User: The target is the lysozyme inhibitor LprI-like N-terminal domain-containing protein from Chromobacteriaceae.

Target sequence: MMEKIWMAAAAACLSLAAVPAQSAGFNCAYAKLKVEKMICADAELSALDSELAKRFAAIQDETKGIDGDTGKRLDPYGKEQVRWLKEVRNKCEDALCVRDAYKKRLKYFGKLEKDLGL

Starting minibinder: MKVTITFLNNNIKVEFEDVTESELQVTPNPDGTATLSLPDIDEDFFPEDSLDGNETVKVEPKDGTLIVEVGDVIYKIEIEED

Advisor: All structures and binding effects here are predictions, not measurements, and may be mistaken.

User: With the starting binder as the reference, take p.Phe45Ile. The binder's loop residue Phe45 rests against target Asp75, Gly78 and Lys79. Is this design expected to bind less well?

Advisor: No, comparable binding is predicted, so the reference stays. Ile45 only grazes target Val82, which suggests that the ring's contacts add little in this setting.

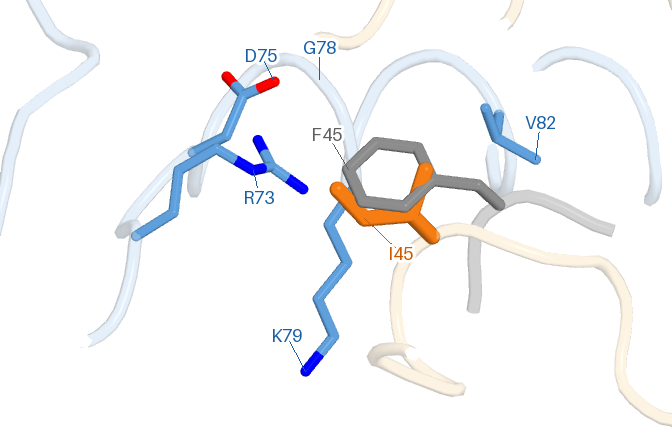
The p.Phe45Ile replacement, with the old side chain gray, the new one orange, and target Arg73, Asp75, Gly78, Lys79 and Val82 blue. Dashes in these pictures mark polar contacts in a single prediction; the text follows the consensus of the predictions, so the two can differ.

User: Binder Asn9, in a loop, touches target Tyr30 and Glu36 and hydrogen-bonds to the latter. Is p.Asn9Tyr a favorable replacement?

Advisor: No, it is predicted to be strongly unfavorable and is dropped. The binder has no reliable placement on the target. Tyrosine may be too large to fit where the small amide makes its hydrogen bond.

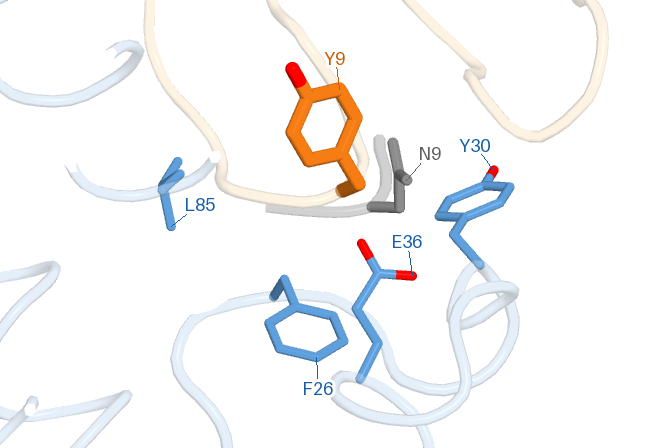
The p.Asn9Tyr replacement with target Phe26, Tyr30, Glu36 and Leu85.

User: Next door in the binder loop, Leu8 lies against target Tyr30. Is p.Leu8Phe an improvement over the reference?

Advisor: No, it is a large predicted step backward. The modelled complex is too uncertain to read contacts from. Two aromatic rings can stack, but a rigid phenylalanine may lack the room to do so here.

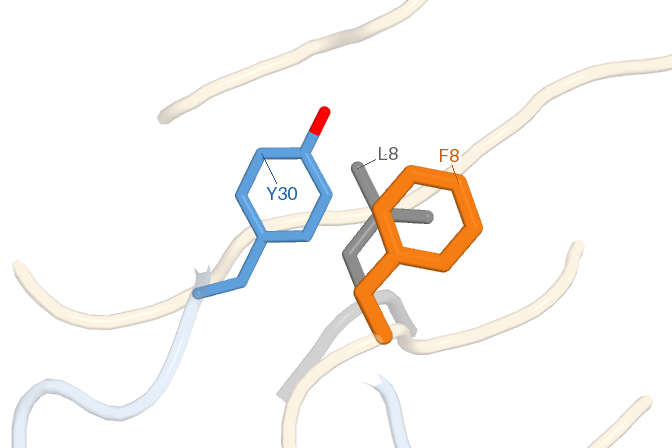
The p.Leu8Phe replacement beside target Tyr30.

User: Is p.Leu8Lys, at that same contact with target Tyr30, expected to bind less well than the reference?

Advisor: Yes, weaker binding is predicted, and the reference keeps Leu8. Again no dependable arrangement emerges. A positive charge may be unwelcome on a stretch of the target that also carries Lys32.

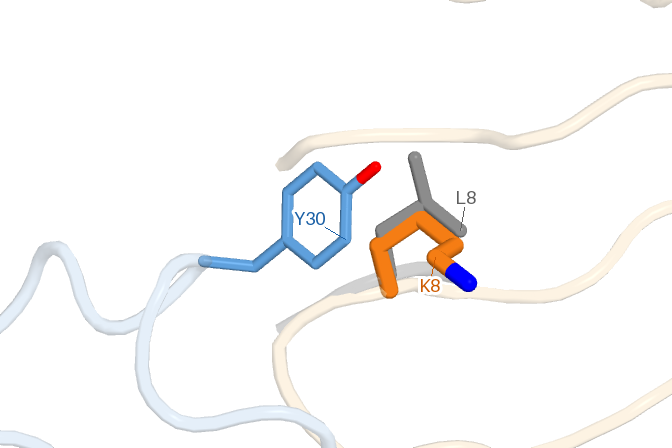
The p.Leu8Lys replacement beside target Tyr30.

User: Binder Gly71, in another loop, hydrogen-bonds through its backbone to target Lys32. Is p.Gly71Ser favorable?

Advisor: It is predicted to be neutral and is not carried forward. Ser71 makes only a glancing contact with that lysine, so the backbone bond seems to contribute little.

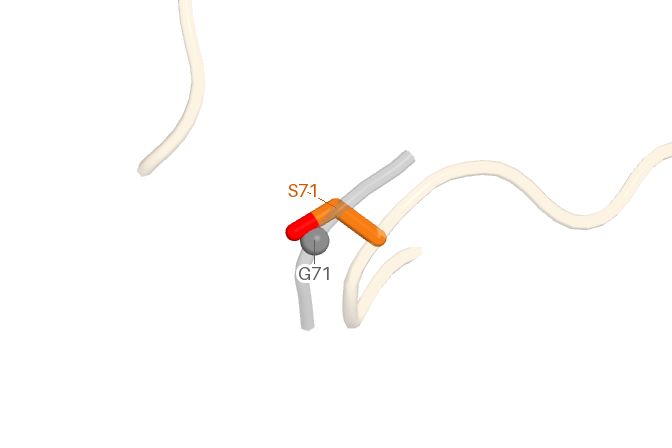
The p.Gly71Ser replacement, with no target residue near enough to draw.

User: One design pairs p.Asn9Trp with p.Asp44Val. Binder Asn9 meets target Tyr30 and Glu36, while the binder's loop residue Asp44 touches target Lys79 and forms a salt bridge with it. Does this improve on the reference?

Advisor: No, predicted binding falls sharply, and neither replacement is kept. There is no trustworthy pose. A bulky indole and a hydrophobic valine each remove a polar partner for the target, and either could be responsible.

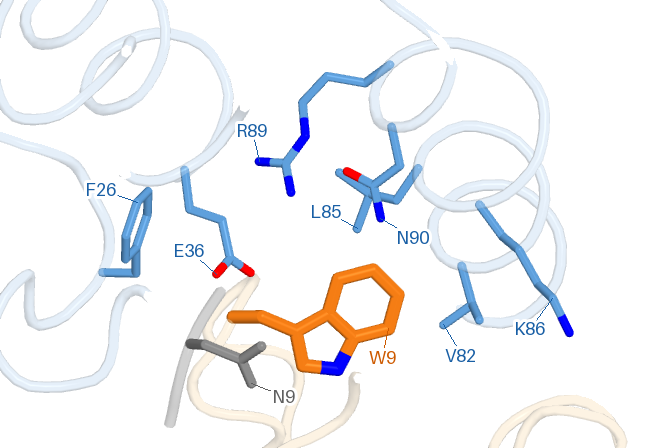
The p.Asn9Trp replacement amid target residues including Phe26, Glu36, Val82 and Leu85.

User: Another combines p.Asn9Ile, at the same contact with target Tyr30 and Glu36, and p.Glu69Trp. Binder Glu69, on strand 6, forms a salt bridge with target Lys32. Would this design be expected to bind less well?

Advisor: Yes, much weaker binding is expected, so the reference stands. The binder's placement is uncertain, and the two effects cannot be separated. Still, isoleucine, tyrosine and tryptophan all fare badly in designs lacking Asn9, consistent with a need for its small polar amide.

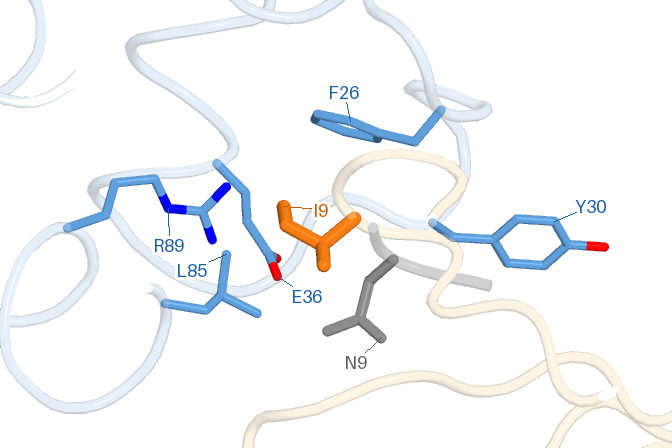
The p.Asn9Ile replacement with target Phe26, Tyr30, Glu36, Leu85 and Arg89.

User: Is p.Leu8Gln together with p.Asn10Ser favorable? In this binder loop, Leu8 contacts target Tyr30 and Asn10 contacts target Leu85.

Advisor: Yes, the pair is predicted to be favorable, and this design becomes the reference. Gln8 lies against target Tyr30 and also hydrogen-bonds to it, while Ser10 only brushes target Gly25, Phe26 and Leu85. Binder Phe7 now reaches target Val82, and binder Ile12 reaches target Val82 and Leu85, although binder Ile74 leaves target Lys32. The added bond may help, or the smaller serine may let hydrophobic neighbors settle onto the target helix. Neither replacement can be credited alone.

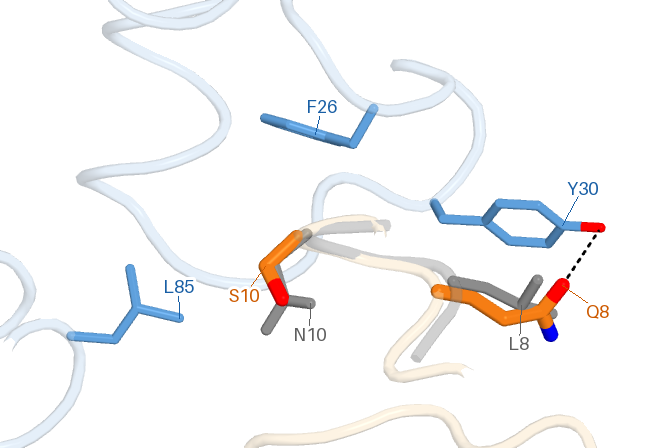
The p.Leu8Gln and p.Asn10Ser replacements with target Phe26, Tyr30 and Leu85.

User: Binder Lys13, on strand 2, makes a backbone hydrogen bond to target Gln60, and binder Glu69 both touches and pairs with target Lys32. Is p.Lys13Arg with p.Glu69Asp an improvement?

Advisor: No, it is predicted to be on par, and the reference is unchanged. Arg13 keeps the backbone bond, and the shorter Asp69 keeps the salt bridge without the packing. Preserving both charges and both bonds probably explains the tie.

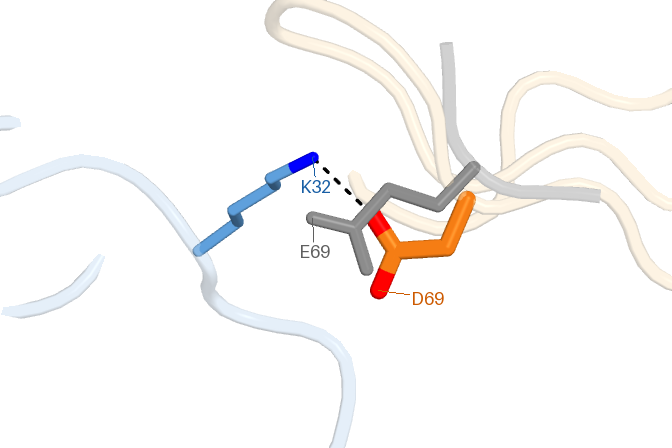
The p.Glu69Asp replacement beside target Lys32.

User: In this reference, binder Phe45 still sits against target Asp75, Gly78 and Lys79. Is the p.Phe45Ile design expected to bind less well here?

Advisor: Yes, weaker binding is predicted, so Phe45 stays. Ile45 retains only target Lys79. The smaller side chain covers less surface, but since it is neutral in the starting binder, the ring's value apparently depends on the rest of the interface.

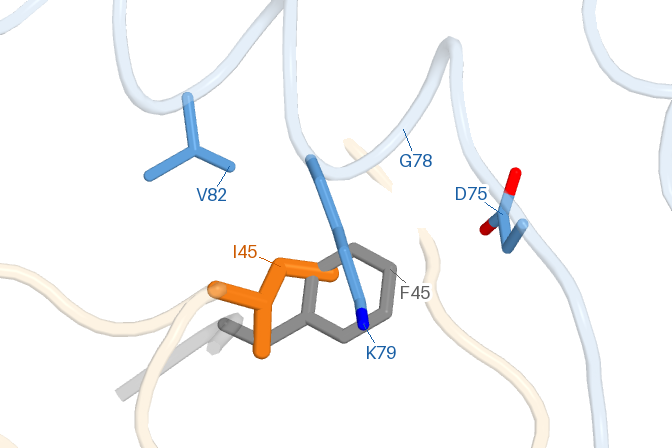
The p.Phe45Ile replacement with target Asp75, Gly78, Lys79 and Val82.

User: Its neighbor in the binder loop, Phe46, has no persistent contact with the target. Is p.Phe46Leu favorable?

Advisor: No, it is predicted to be unfavorable against this reference and is set aside. Leu46 makes no lasting contact either, so the contacts do not explain the loss.

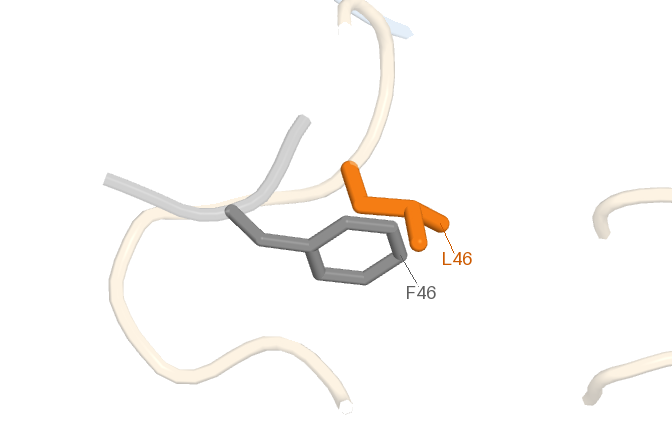
The p.Phe46Leu replacement, with no target residue close enough to show.

User: Binder Val14, on strand 2, also lacks a consistent target contact. Is p.Val14Phe an improvement?

Advisor: Yes, it is a predicted improvement and becomes the reference. Phe14 reaches target Asp75, Gly78 and Val82. Glycine has no side chain, so the ring plausibly fills a hollow on the helix that valine is too short to reach. Binder Phe45 also gains contact with target Arg73, while binder Asp44 loses its salt bridge to target Lys79.

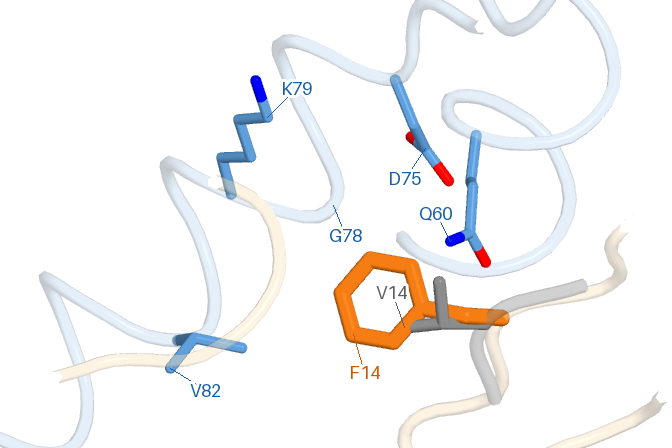
The p.Val14Phe replacement with target Gln60, Asp75, Gly78, Lys79 and Val82.

User: The binder's loop residue Glu23 forms a salt bridge with target Arg73. Would the p.Glu23Asp design be expected to bind less well?

Advisor: Yes, weaker binding is expected, and Glu23 is retained. Asp23 has no stable target contact, and the backbone hydrogen bond from binder Asp18 to target Arg73 disappears too. The charge is the same, but a side chain one carbon shorter probably cannot span the gap.

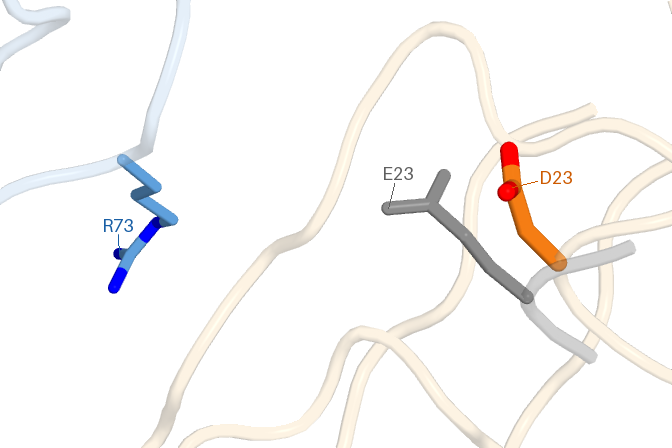
The p.Glu23Asp replacement with target Arg73.

User: Is p.Glu69Asp favorable on its own? Binder Glu69 still lies along target Lys32 and pairs with its charge.

Advisor: It is predicted to be neither favorable nor harmful, so the reference keeps Glu69. Asp69 holds the salt bridge, and binder Asp44 regains its own with target Lys79. Unlike binder position 23, this site seems to accept either acid, perhaps because the flexible lysine can adjust.

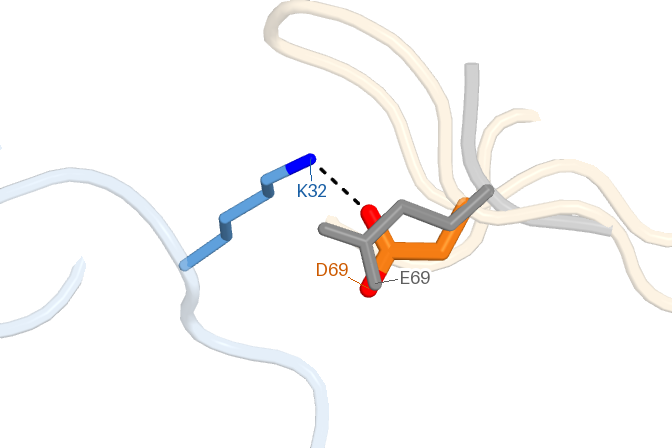
The p.Glu69Asp replacement with target Lys32.

User: Binder Phe14 covers target Asp75, Gly78 and Val82. Is p.Phe14Glu an improvement over the reference?

Advisor: No, it is a major predicted step backward, and Phe14 remains. Glu14 puts a negative charge near target Asp75, likely adding repulsion to the loss of the ring's packing. Binder Gln8 also loses its hydrogen bond to target Tyr30, and binder Asp18 and Glu23 lose their bonds to target Arg73.

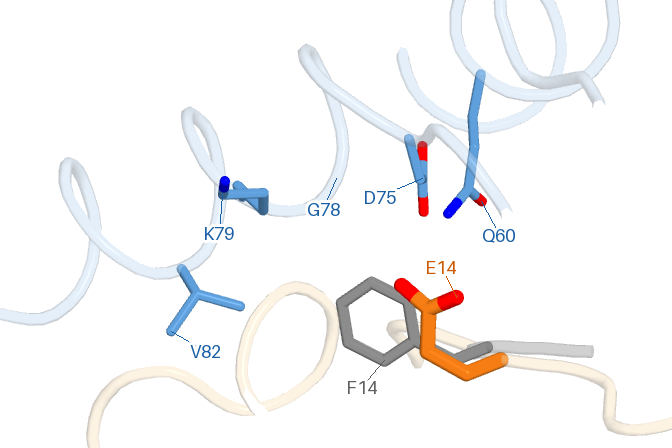
The p.Phe14Glu replacement with target Gln60, Asp75, Gly78, Lys79 and Val82.

User: Binder Phe46 still has no regular target contact. Is the p.Phe46Leu design expected to bind less well than the present reference?

Advisor: No, better binding is predicted, and this design becomes the reference. Leu46 only skims target Lys79, but binder Pro47 now rests on that lysine in place of binder Phe45. The earlier design with this replacement differs only in having Val14, so the smaller leucine may allow a loop shift that pays off once Phe14 occupies the nearby helix surface.

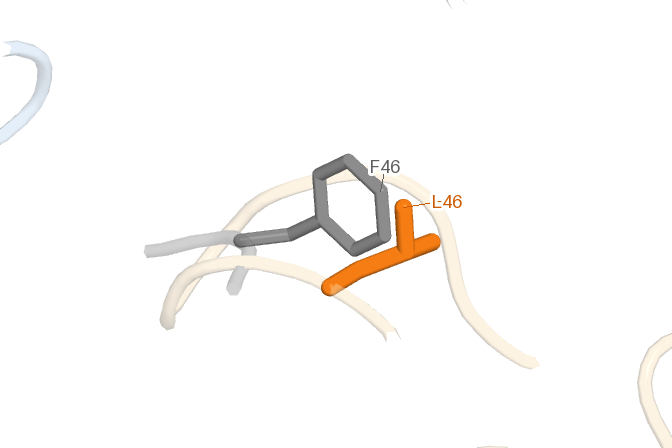
The p.Phe46Leu replacement, with the old binder laid onto the new pose and no target residue near enough to draw.

User: Binder Asp18, on strand 2, bonds through its backbone to target Arg73, and binder Glu69 has its packing and salt bridge with target Lys32. Is p.Asp18Gln with p.Glu69Tyr favorable?

Advisor: No, it is predicted to be strongly unfavorable and is not kept. Gln18 preserves the backbone bond, but Tyr69 has no lasting hold on the target. Binder Phe45 and Pro47 come away from target Arg73 and Lys79, respectively. Binder Asp42 gains salt bridges to target Lys72 and Lys79, and binder Asp44 touches the latter, apparently without compensating. Losing the bridge to target Lys32 is a plausible cause, though removing the acid near target Arg73 may also matter.

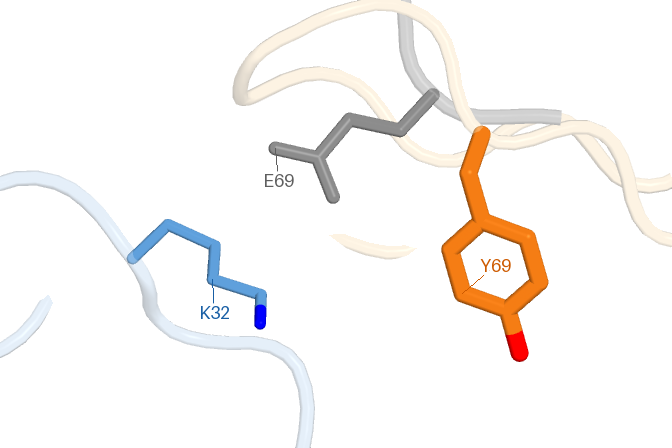
The p.Glu69Tyr replacement with target Lys32.

User: Which design is best overall?

Advisor: The one carrying p.Leu8Gln, p.Asn10Ser, p.Val14Phe and p.Phe46Leu. It is predicted to bind far better than the start, with a confidently modelled interface.

Its sequence: MKVTITFQNSNIKFEFEDVTESELQVTPNPDGTATLSLPDIDEDFLPEDSLDGNETVKVEPKDGTLIVEVGDVIYKIEIEED

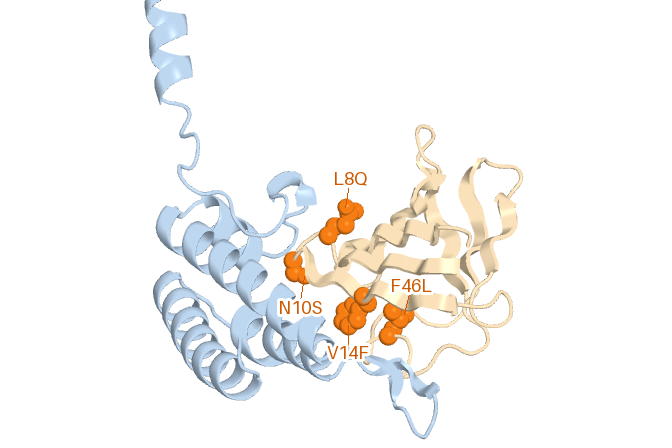
The whole final complex, with the target pale blue, the binder pale orange and the side chains that differ from the start as orange spheres.

User: What does this target want from a binder?

Advisor: The predictions favor a hydrophobic center on binder strand 2, with Ile12 against target Phe56, Gln81, Val82 and Leu85, and an aromatic ring at binder position 14 over target Gly78. Beside target Tyr30 and Glu36, they favor the binder amides Gln8 and Asn9, with Gln8 assessed only alongside a small Ser10.

Around that center, they favor acids facing the target's basic residues: a full-length glutamate at binder position 23 for target Arg73, and either acid at binder position 69 for target Lys32. Binder Glu15 also pairs with target Lys64, and the strand 2 backbone bonds to target Gln60 and Arg73. In the binder loop near target Lys79, they favor keeping Phe45, and Leu46 only when Phe14 is present.

They disfavor phenylalanine or lysine at binder position 8, bulky or hydrophobic side chains at 9, a negative charge at 14 and a shorter acid at 23. Aromatics at 69 are suspect too, though they appear only alongside other replacements.